Target, a DUF4286 domain-containing protein from Bacteroidota: MIIYNVTIQVDWSIHEDWLQWMNSVHIPETLNTGMFTHHRLVRLLEVEETDGPTYAVQYFTPTVFNYHQFKDNFSGYIRQKEIENWGDKMISFATVMQVVDEV

Starting nanobody (VHH): QVQLQESGGGLVQPGGSLRLSCAASGLEFEFYIRSWYRQAPGKERELVATTDNQFNTEQYADSVKGRFTISRDNAKNTVSLQMNSLKPEDTAVYYCNLRVGQNFRLKSYWGQGTQVTVSS

A model of the two together, with the target as the first chain:
């Protein structure tokens, strides 16, 4: 199981609109690529929030091949839509991980 | 420890050019966002240009598109801003900003700023 984790710092001025956009537009669009099976959206606790809250969205896929297909064929235009909507008020960092154990 | 040093500011005539540079030290590996911001007197700090190494994207403020170009040199660990066709409204203190991903968190580092003044 592969996790594509995106950590996102969101400016306070767009917080509620961004969260609705994430749930109603961005996450469905990302899942509709067919490369991920499901997602988890979380808010980071115990971090500095002076400039806004920090979230992570995690997309799950059974294979690294699906992740590479997503990165090569879809991630570019999805990133462009993020920039067009939010500019620098949404700033993100991606980490790809493999599940080695779970209960 | 990450440290940022800006250079290349100064006084220039309208229509002229400047090249700002920002050198970063104290980084071992780089997955980060490099940005230029500016702040004119009495105004809020605004994004000018940014480059993102993870997605190979660049973003520019509408007011500078076609005139400013952000670039980076990973070997020298620098980011630069080429500013052409400068206008009086570009007068501001320009700040380098570096964001790094570490432990699933974003850390942000700011330079001290360099003054750019465009006047006839």
């Amino acid at each position: 199981m592969i996790i594509y984790n995106v950590t996102i710092q969101v400016d306070w001025s767009i917080h509620e609109d961004w969260l609705q956009w994430m749930n109603s537009v961005h996450i469905p669009e990302t899942l509709n690529t067919g490369m991920f099976t499901h997602h988890r959206l979380v808010r980071l606790l115990e971090v500095e929030e002076t400039d806004g809250p920090t979230y992570a969205v995690q997309y799950f896929t059974p294979t690294v091949f699906n992740y590479h297909q997503f990165k090569d064929n879809f991630s570019g235009y999805i990133r462009q839509k993020e920039i067009e909507n939010w500019g620098d008020k949404m700033i993100s960092f991606a980490t790809v991980m493999q599940v080695v154990d779970e209960v | 420890q990450v440290q940022l040093q800006e250079s290349g500011g100064g006084l220039v005539q309208p229509g002229g050019s400047l090249r700002l540079s920002c050198a970063a030290s104290g980084l071992e590996f780089e997955f980060y966002i490099r940005s230029w911001y500016r702040q004119a007197p009495g105004k809020e700090r605004e994004l000018v240009a940014t480059t993102d190494n993870q997605f190979n994207t660049e973003q520019y403020a509408d007011s500078v598109k076609g005139r400013f170009t952000i670039s980076r040199d990973n070997a020298k660990n620098t980011v630069s801003l080429q500013m052409n066709s400068l206008k009086p409204e570009d007068t501001a203190v320009y700040y380098c900003n570096l964001r790094v991903g570490q432990n699933f968190r974003l850390k942000s580092y700011w330079g001290q700023g360099t003054q750019v003044t465009v006047s006839s």

The site centred on target strands carrying Thr7, Gln9 and Ile91 through Thr95. Beside them lay the helical residues Ser75, Arg79 and Ile83 and the loop residues Val47 and Asp88. The nanobody's CDR3 lay across the strands, CDR2 reached toward the helical side, and framework residues Tyr37 and Leu47 met target Asp88. Numbering is sequential along each chain, not an antibody scheme.

Every structure and binding effect described here was computed, not measured. Each trial edited the nanobody and compared it with the incumbent, the best design up to then.

## Trial 1: F55W

By the model's reckoning, F55W in CDR2 made a stronger binder than the starting design. Phe55 had rested against target Arg79. Trp55 kept that contact and also reached Ser92, Phe93 and Ala94, so the larger indole probably bridged helix and strand better. The edit was carried forward.

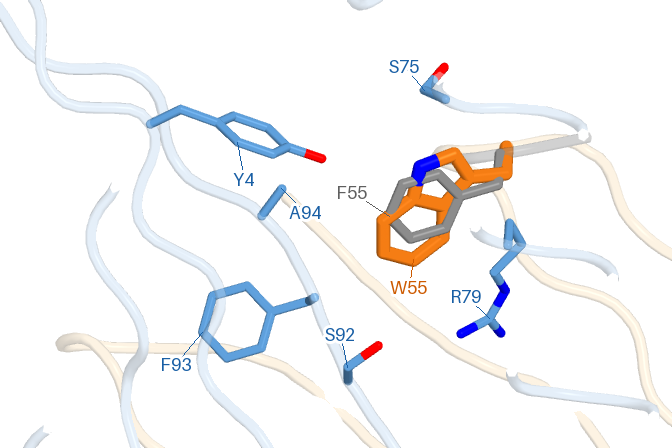
F55W with target Arg79, Ser92, Phe93 and Ala94; the old side chain is gray, the new one orange and target residues blue. The close-ups each come from a single predicted structure, whose polar contacts are dashed; the description keeps to bonds found in a majority of the models.

## Trial 2: L106I

Versus the incumbent, L106I in CDR3 was predicted to bind about equally well. Leu106 touched target Ile91 and Phe93, and Ile106 added Thr7, Ile8 and Gln9. The differently branched side chain spread further across the strands without a clear benefit, and Leu106 stayed.

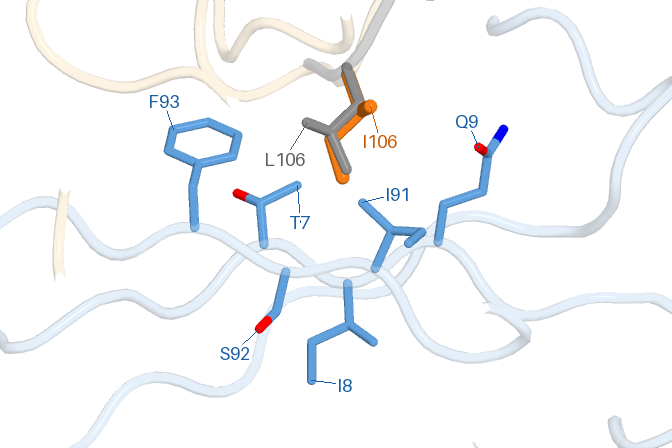
L106I with target Thr7, Ile8, Gln9, Ile91 and Phe93.

## Trial 3: W55Y

Following W55Y in CDR2, the target was expected to be bound worse than by the incumbent. Trp55 had spanned target Arg79 and Ser92 through Ala94, but the tyrosine variant could not be placed reliably. Since phenylalanine had also trailed tryptophan, a single ring may be too small here. Trp55 was kept.

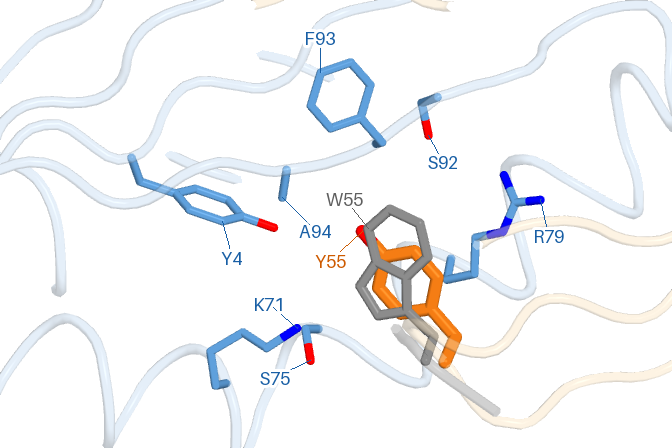
W55Y with target Arg79, Ser92, Phe93 and Ala94.

## Trial 4: G101L

The model rated G101L in CDR3 a stronger binder than the incumbent. Gly101 had only grazed target Phe93, whereas Leu101 lay against both Phe93 and Thr7. Binder Ile33 also came onto Phe93, while binder Phe104 lost its backbone hydrogen bond to Thr7 and its contacts with Thr95 and Met97. Better nonpolar cover of Phe93 apparently outweighed those losses. The edit joined F55W in the incumbent.

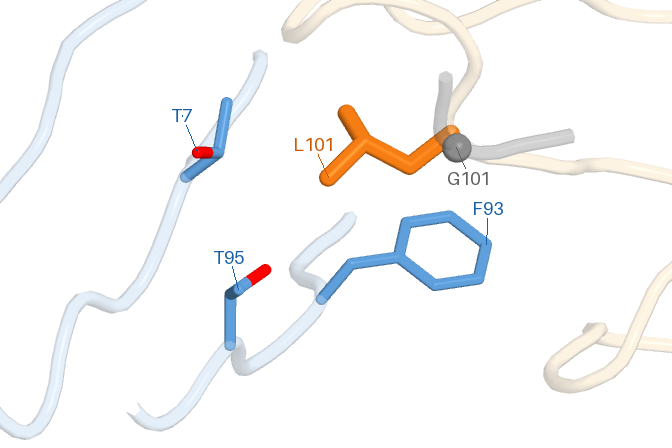
G101L with target Thr7, Phe93 and Thr95.

## Trial 5: F31H

Against the incumbent, F31H in CDR1 left predicted binding about the same. Phe31 brushed target Phe93, and His31 brushed Phe93 and Ala94, while binder Gln54 shifted its contact from Ala94 to Phe93. So light a touch seemed to tolerate a more polar ring. Phe31 was retained.

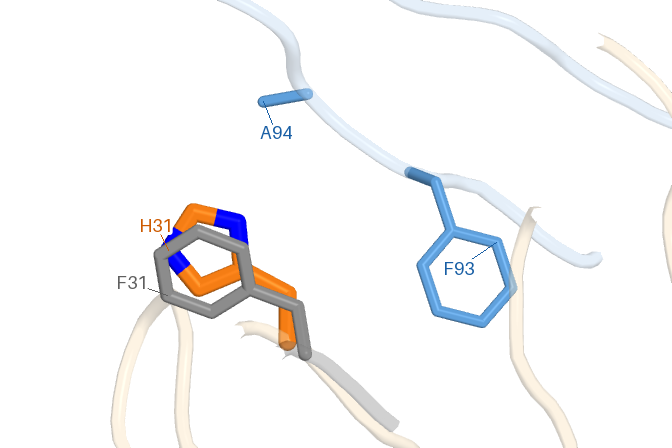
F31H with target Phe93 and Ala94.

## Trial 6: L106I

With L106I, now made alongside Leu101, the target was predicted to be bound better than by the incumbent. Leu106 met target Gln9, Ile91 and Phe93, and Ile106 extended this to Thr7 and Ile8. Binder Asp52 also regained a salt bridge with target Arg79 seen in the starting design. The same edit had been neutral with Gly101, suggesting that the two CDR3 side chains worked together around Thr7 and Phe93. Ile106 was carried forward.

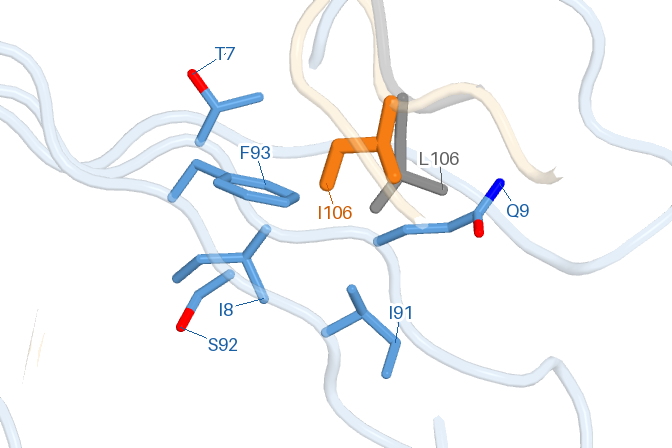
L106I with target Thr7, Ile8, Gln9, Ile91 and Phe93.

## Trial 7: I33A

By the model's estimate, I33A in CDR1 gave a far weaker binder than the incumbent. Ile33 had pressed against target Phe93, and with alanine no dependable complex emerged. A lone methyl probably left a gap beside the aromatic ring. Ile33 stayed.

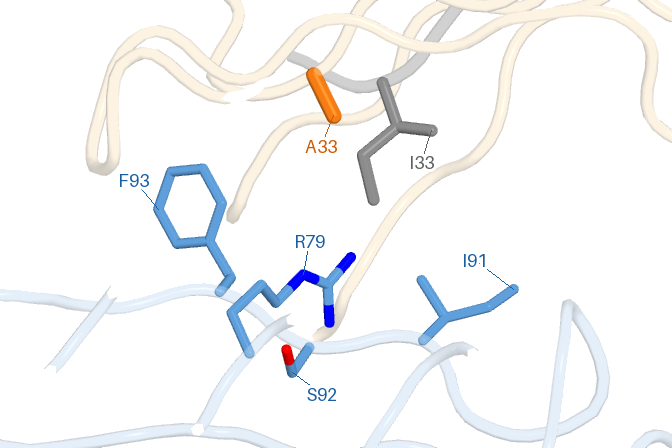
I33A with target Arg79, Ile91, Ser92 and Phe93.

## Trial 8: V100A

Versus the incumbent, V100A in CDR3 was computed to bind far worse. Both valine and alanine made only glancing contact with target Phe93, so direct contact did not explain the drop. Binder Trp55, however, lost hold of Phe93 and Ala94. Val100 may have braced the binding loops, and it was kept.

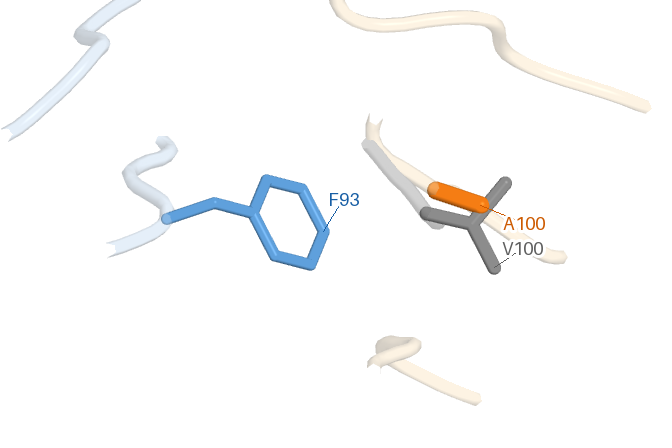
V100A with target Phe93.

## Trial 9: E58I

Following E58I in CDR2, the target was expected to be bound about as well as by the incumbent. Neither side chain touched it consistently, which probably explains why trading a charge for a hydrophobic group mattered so little. Glu58 remained.

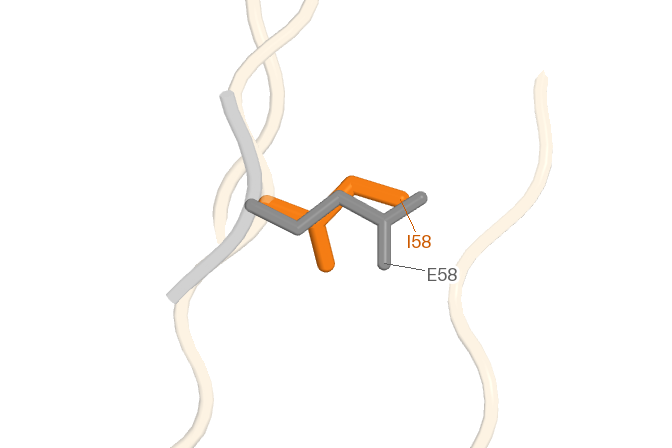
E58I, with no target residue near enough to be drawn.

## Trial 10: L101Y

The model judged L101Y in CDR3 a weaker binder than the incumbent. Tyr101 kept leucine's contacts with target Thr7 and Phe93, reached Thr95 and hydrogen-bonded to Thr7. But binder Trp55 lost Phe93, and binder Gln54 moved from Ala94 to Phe93. The bulkier ring may have disturbed how CDR2 sat, at a cost the new bond did not repay. Leu101 stayed.

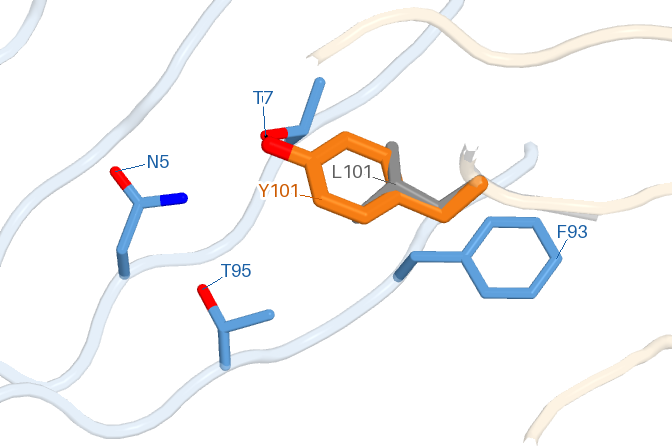
L101Y with target Thr7, Phe93 and Thr95.

## Trial 11: N103G

Compared with the incumbent, N103G in CDR3 was predicted to bind about equally well. Neither residue made lasting contact with the target. The salt bridge between binder Asp52 and target Arg79 disappeared, suggesting that this pair was not decisive by itself. Asn103 was retained.

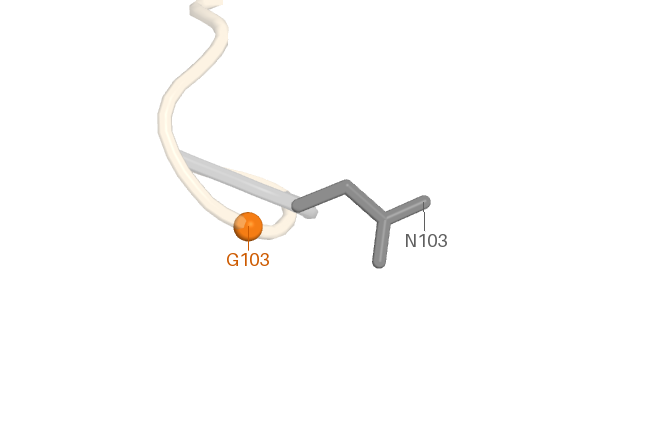
N103G, with no target residue near enough to be drawn.

## Trial 12: R99E

After R99E in CDR3, the target was expected to be bound far worse than by the incumbent. Glu99 touched target Ile91 and Phe93, just as Arg99 had. The bridge from binder Asp52 to target Arg79 was lost, but that had been tolerated with N103G. More plausibly, a carboxylate suited this nonpolar patch on an acidic target less well than arginine's long, positively charged side chain. Arg99 stayed.

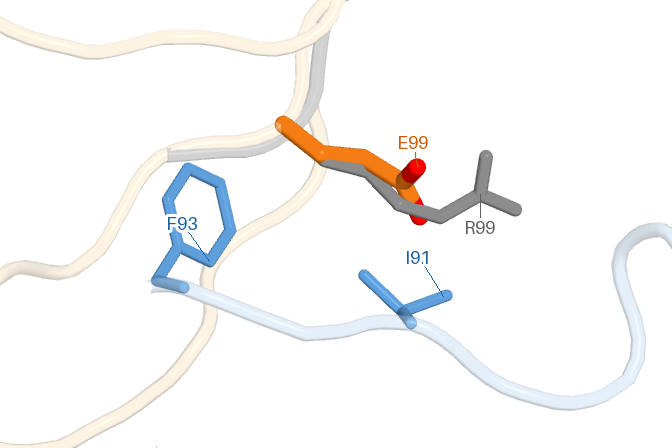
R99E with target Ile91 and Phe93.

## Trial 13: I106E

By the model's reckoning, I106E in CDR3 made a far weaker binder than the incumbent. Ile106 had covered target Thr7, Ile8, Gln9, Ile91 and Phe93, whereas the glutamate variant yielded no trustworthy placement. Burying a charge where leucine and isoleucine had both fitted was probably too costly. Ile106 was kept.

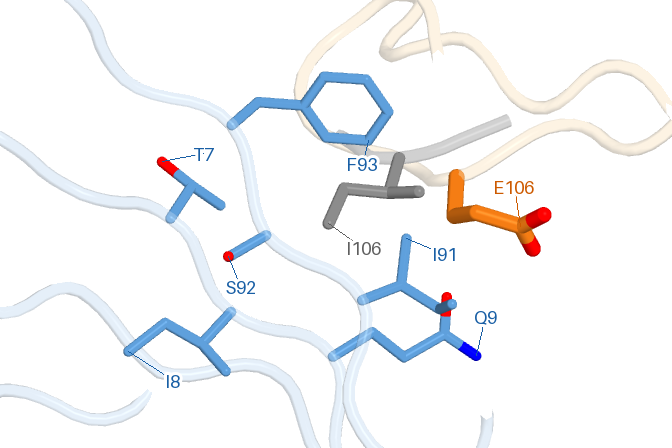
I106E with target Thr7, Ile8, Gln9, Ile91 and Phe93.

## Trial 14: L101A

Versus the incumbent, L101A in CDR3 was modelled as binding far worse. Ala101 still met target Phe93 but no longer reached Thr7. Binder Trp55 lost Ala94, while binder Gln54 gained Phe93. Taken with glycine and tyrosine, this suggested that the position needed a mid-sized nonpolar side chain, long enough to reach Thr7 without crowding. Leu101 remained.

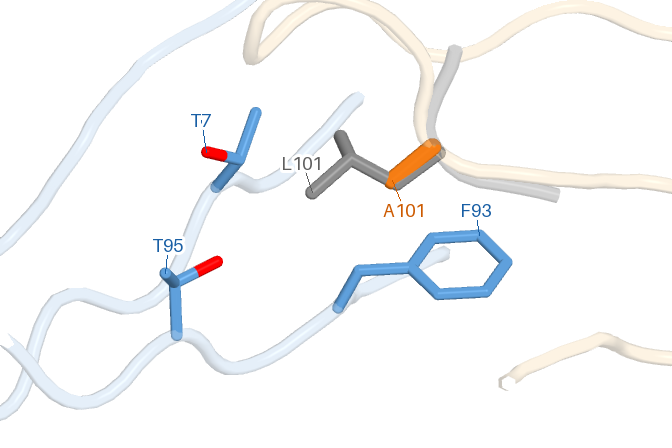
L101A with target Thr7, Phe93 and Thr95.

## Trial 15: T57A

Following T57A in CDR2, the target was predicted to be bound worse than by the incumbent. Thr57 sat against target Ile83, while Ala57 only skimmed Ile83 and Arg79. The edit removed both a methyl and a hydroxyl, and this trial could not separate their effects. Thr57 stayed.

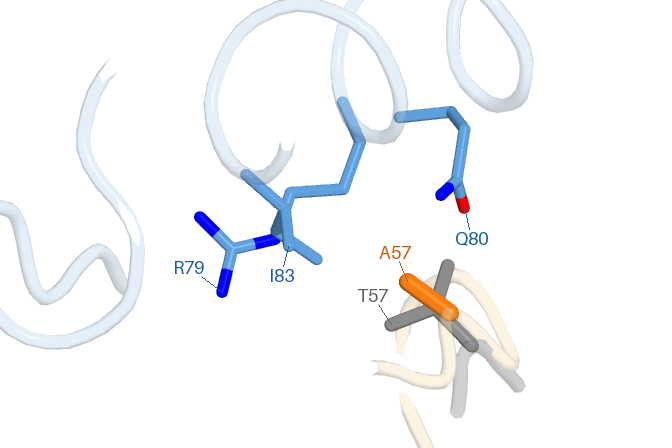
T57A with target Arg79, Gln80 and Ile83.

## Trial 16: R105I

The model found R105I in CDR3 about as good a binder as the incumbent. Ile105 kept the contact with target Val47 but lost arginine's hydrogen bond to the Glu46 backbone. Binder Gln54 traded Ala94 for Phe93 and a hydrogen bond to the Ser92 backbone, and binder Trp55 lost Phe93. These changes may have balanced out. Arg105 was retained.

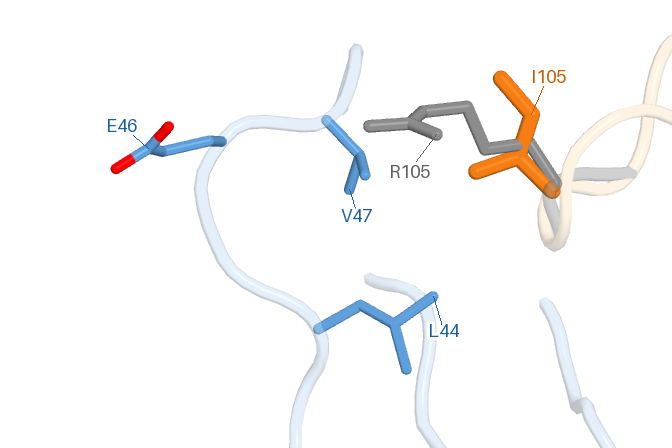
R105I with target Leu44, Glu46 and Val47.

## Trial 17: Q59S

Against the incumbent, Q59S in CDR2 was computed to bind about equally well. Gln59 leaned on target Ile83, and the shorter serine only grazed Ile83 and Gln80. Binder Trp55 gained a hydrogen bond to target Tyr4, and binder Thr57 reached Arg79, perhaps making up the difference. Gln59 stayed.

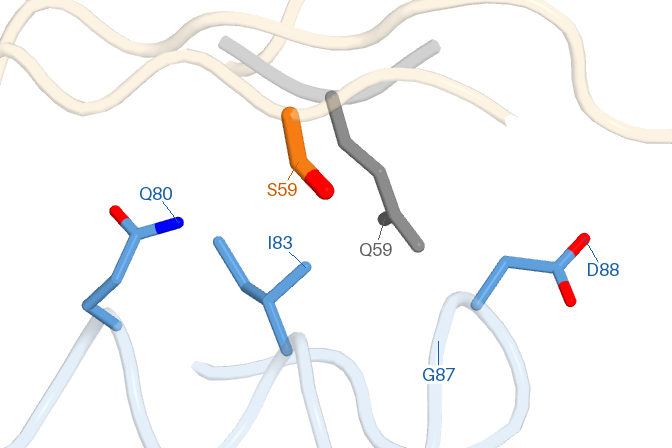
Q59S with target Gln80 and Ile83.

## Trial 18: T57S

With T57S in CDR2, the target was expected to be bound about as well as by the incumbent. Like alanine, serine gave up threonine's firm contact with target Ile83 and only brushed Ile83 and Arg79. The contacts therefore did not explain why alanine alone fared worse, though the pattern suggested that the hydroxyl mattered more than the methyl. Thr57 was kept.

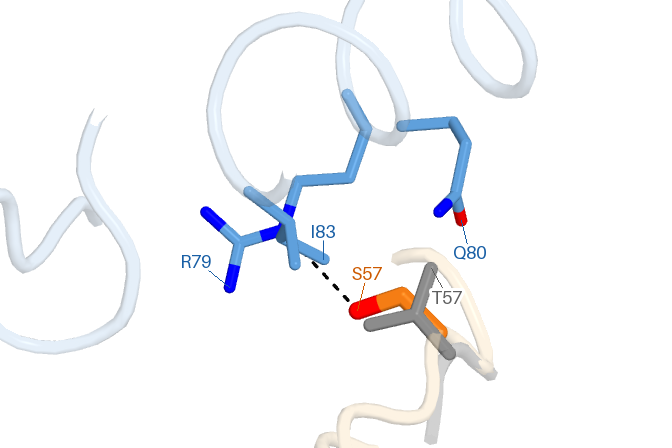
T57S with target Arg79, Gln80 and Ile83.

## The final design

The best design carried F55W, G101L and L106I. It was predicted to bind far better than the starting nanobody, with a confidently modelled interface.

Final sequence: QVQLQESGGGLVQPGGSLRLSCAASGLEFEFYIRSWYRQAPGKERELVATTDNQWNTEQYADSVKGRFTISRDNAKNTVSLQMNSLKPEDTAVYYCNLRVLQNFRIKSYWGQGTQVTVSS

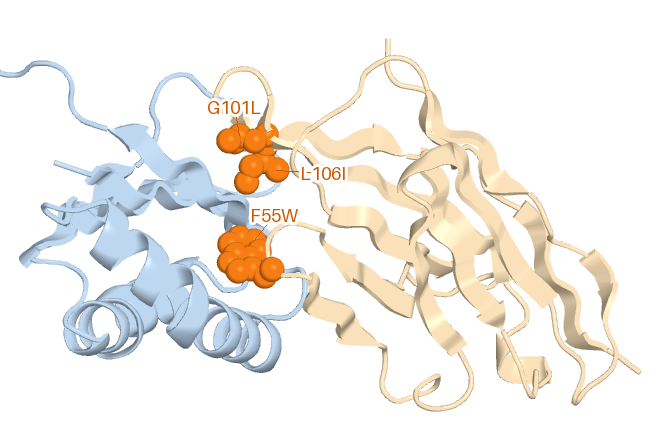
The whole final complex, with the target pale blue, the binder pale orange and side chains that differ from the start as orange spheres.

## What this target wants

The predictions favored surrounding target Phe93 with closely fitting, mostly nonpolar side chains. On the binder, that meant isoleucine at 33, a mid-sized leucine at 101 reaching target Thr7, and, with that leucine present, isoleucine at 106 spanning the strands. Tryptophan at 55 linked this patch to target Ser75 and Arg79. Arg99 and Val100 were worth preserving, the valine probably as structural support, and position 57 preferred a small hydroxyl-bearing residue.

Binder positions 31, 58, 59, 103 and 105 each tolerated the one substitution tried. Binder Tyr37 and Leu47 still met target Asp88, but their importance went untested.

The predictions disfavored alanine at binder positions 33, 57, 100 and 101, glutamate at 99 and 106, and tyrosine at 55 and 101. Fit around target Phe93 appeared to matter more than any single hydrogen bond or salt bridge.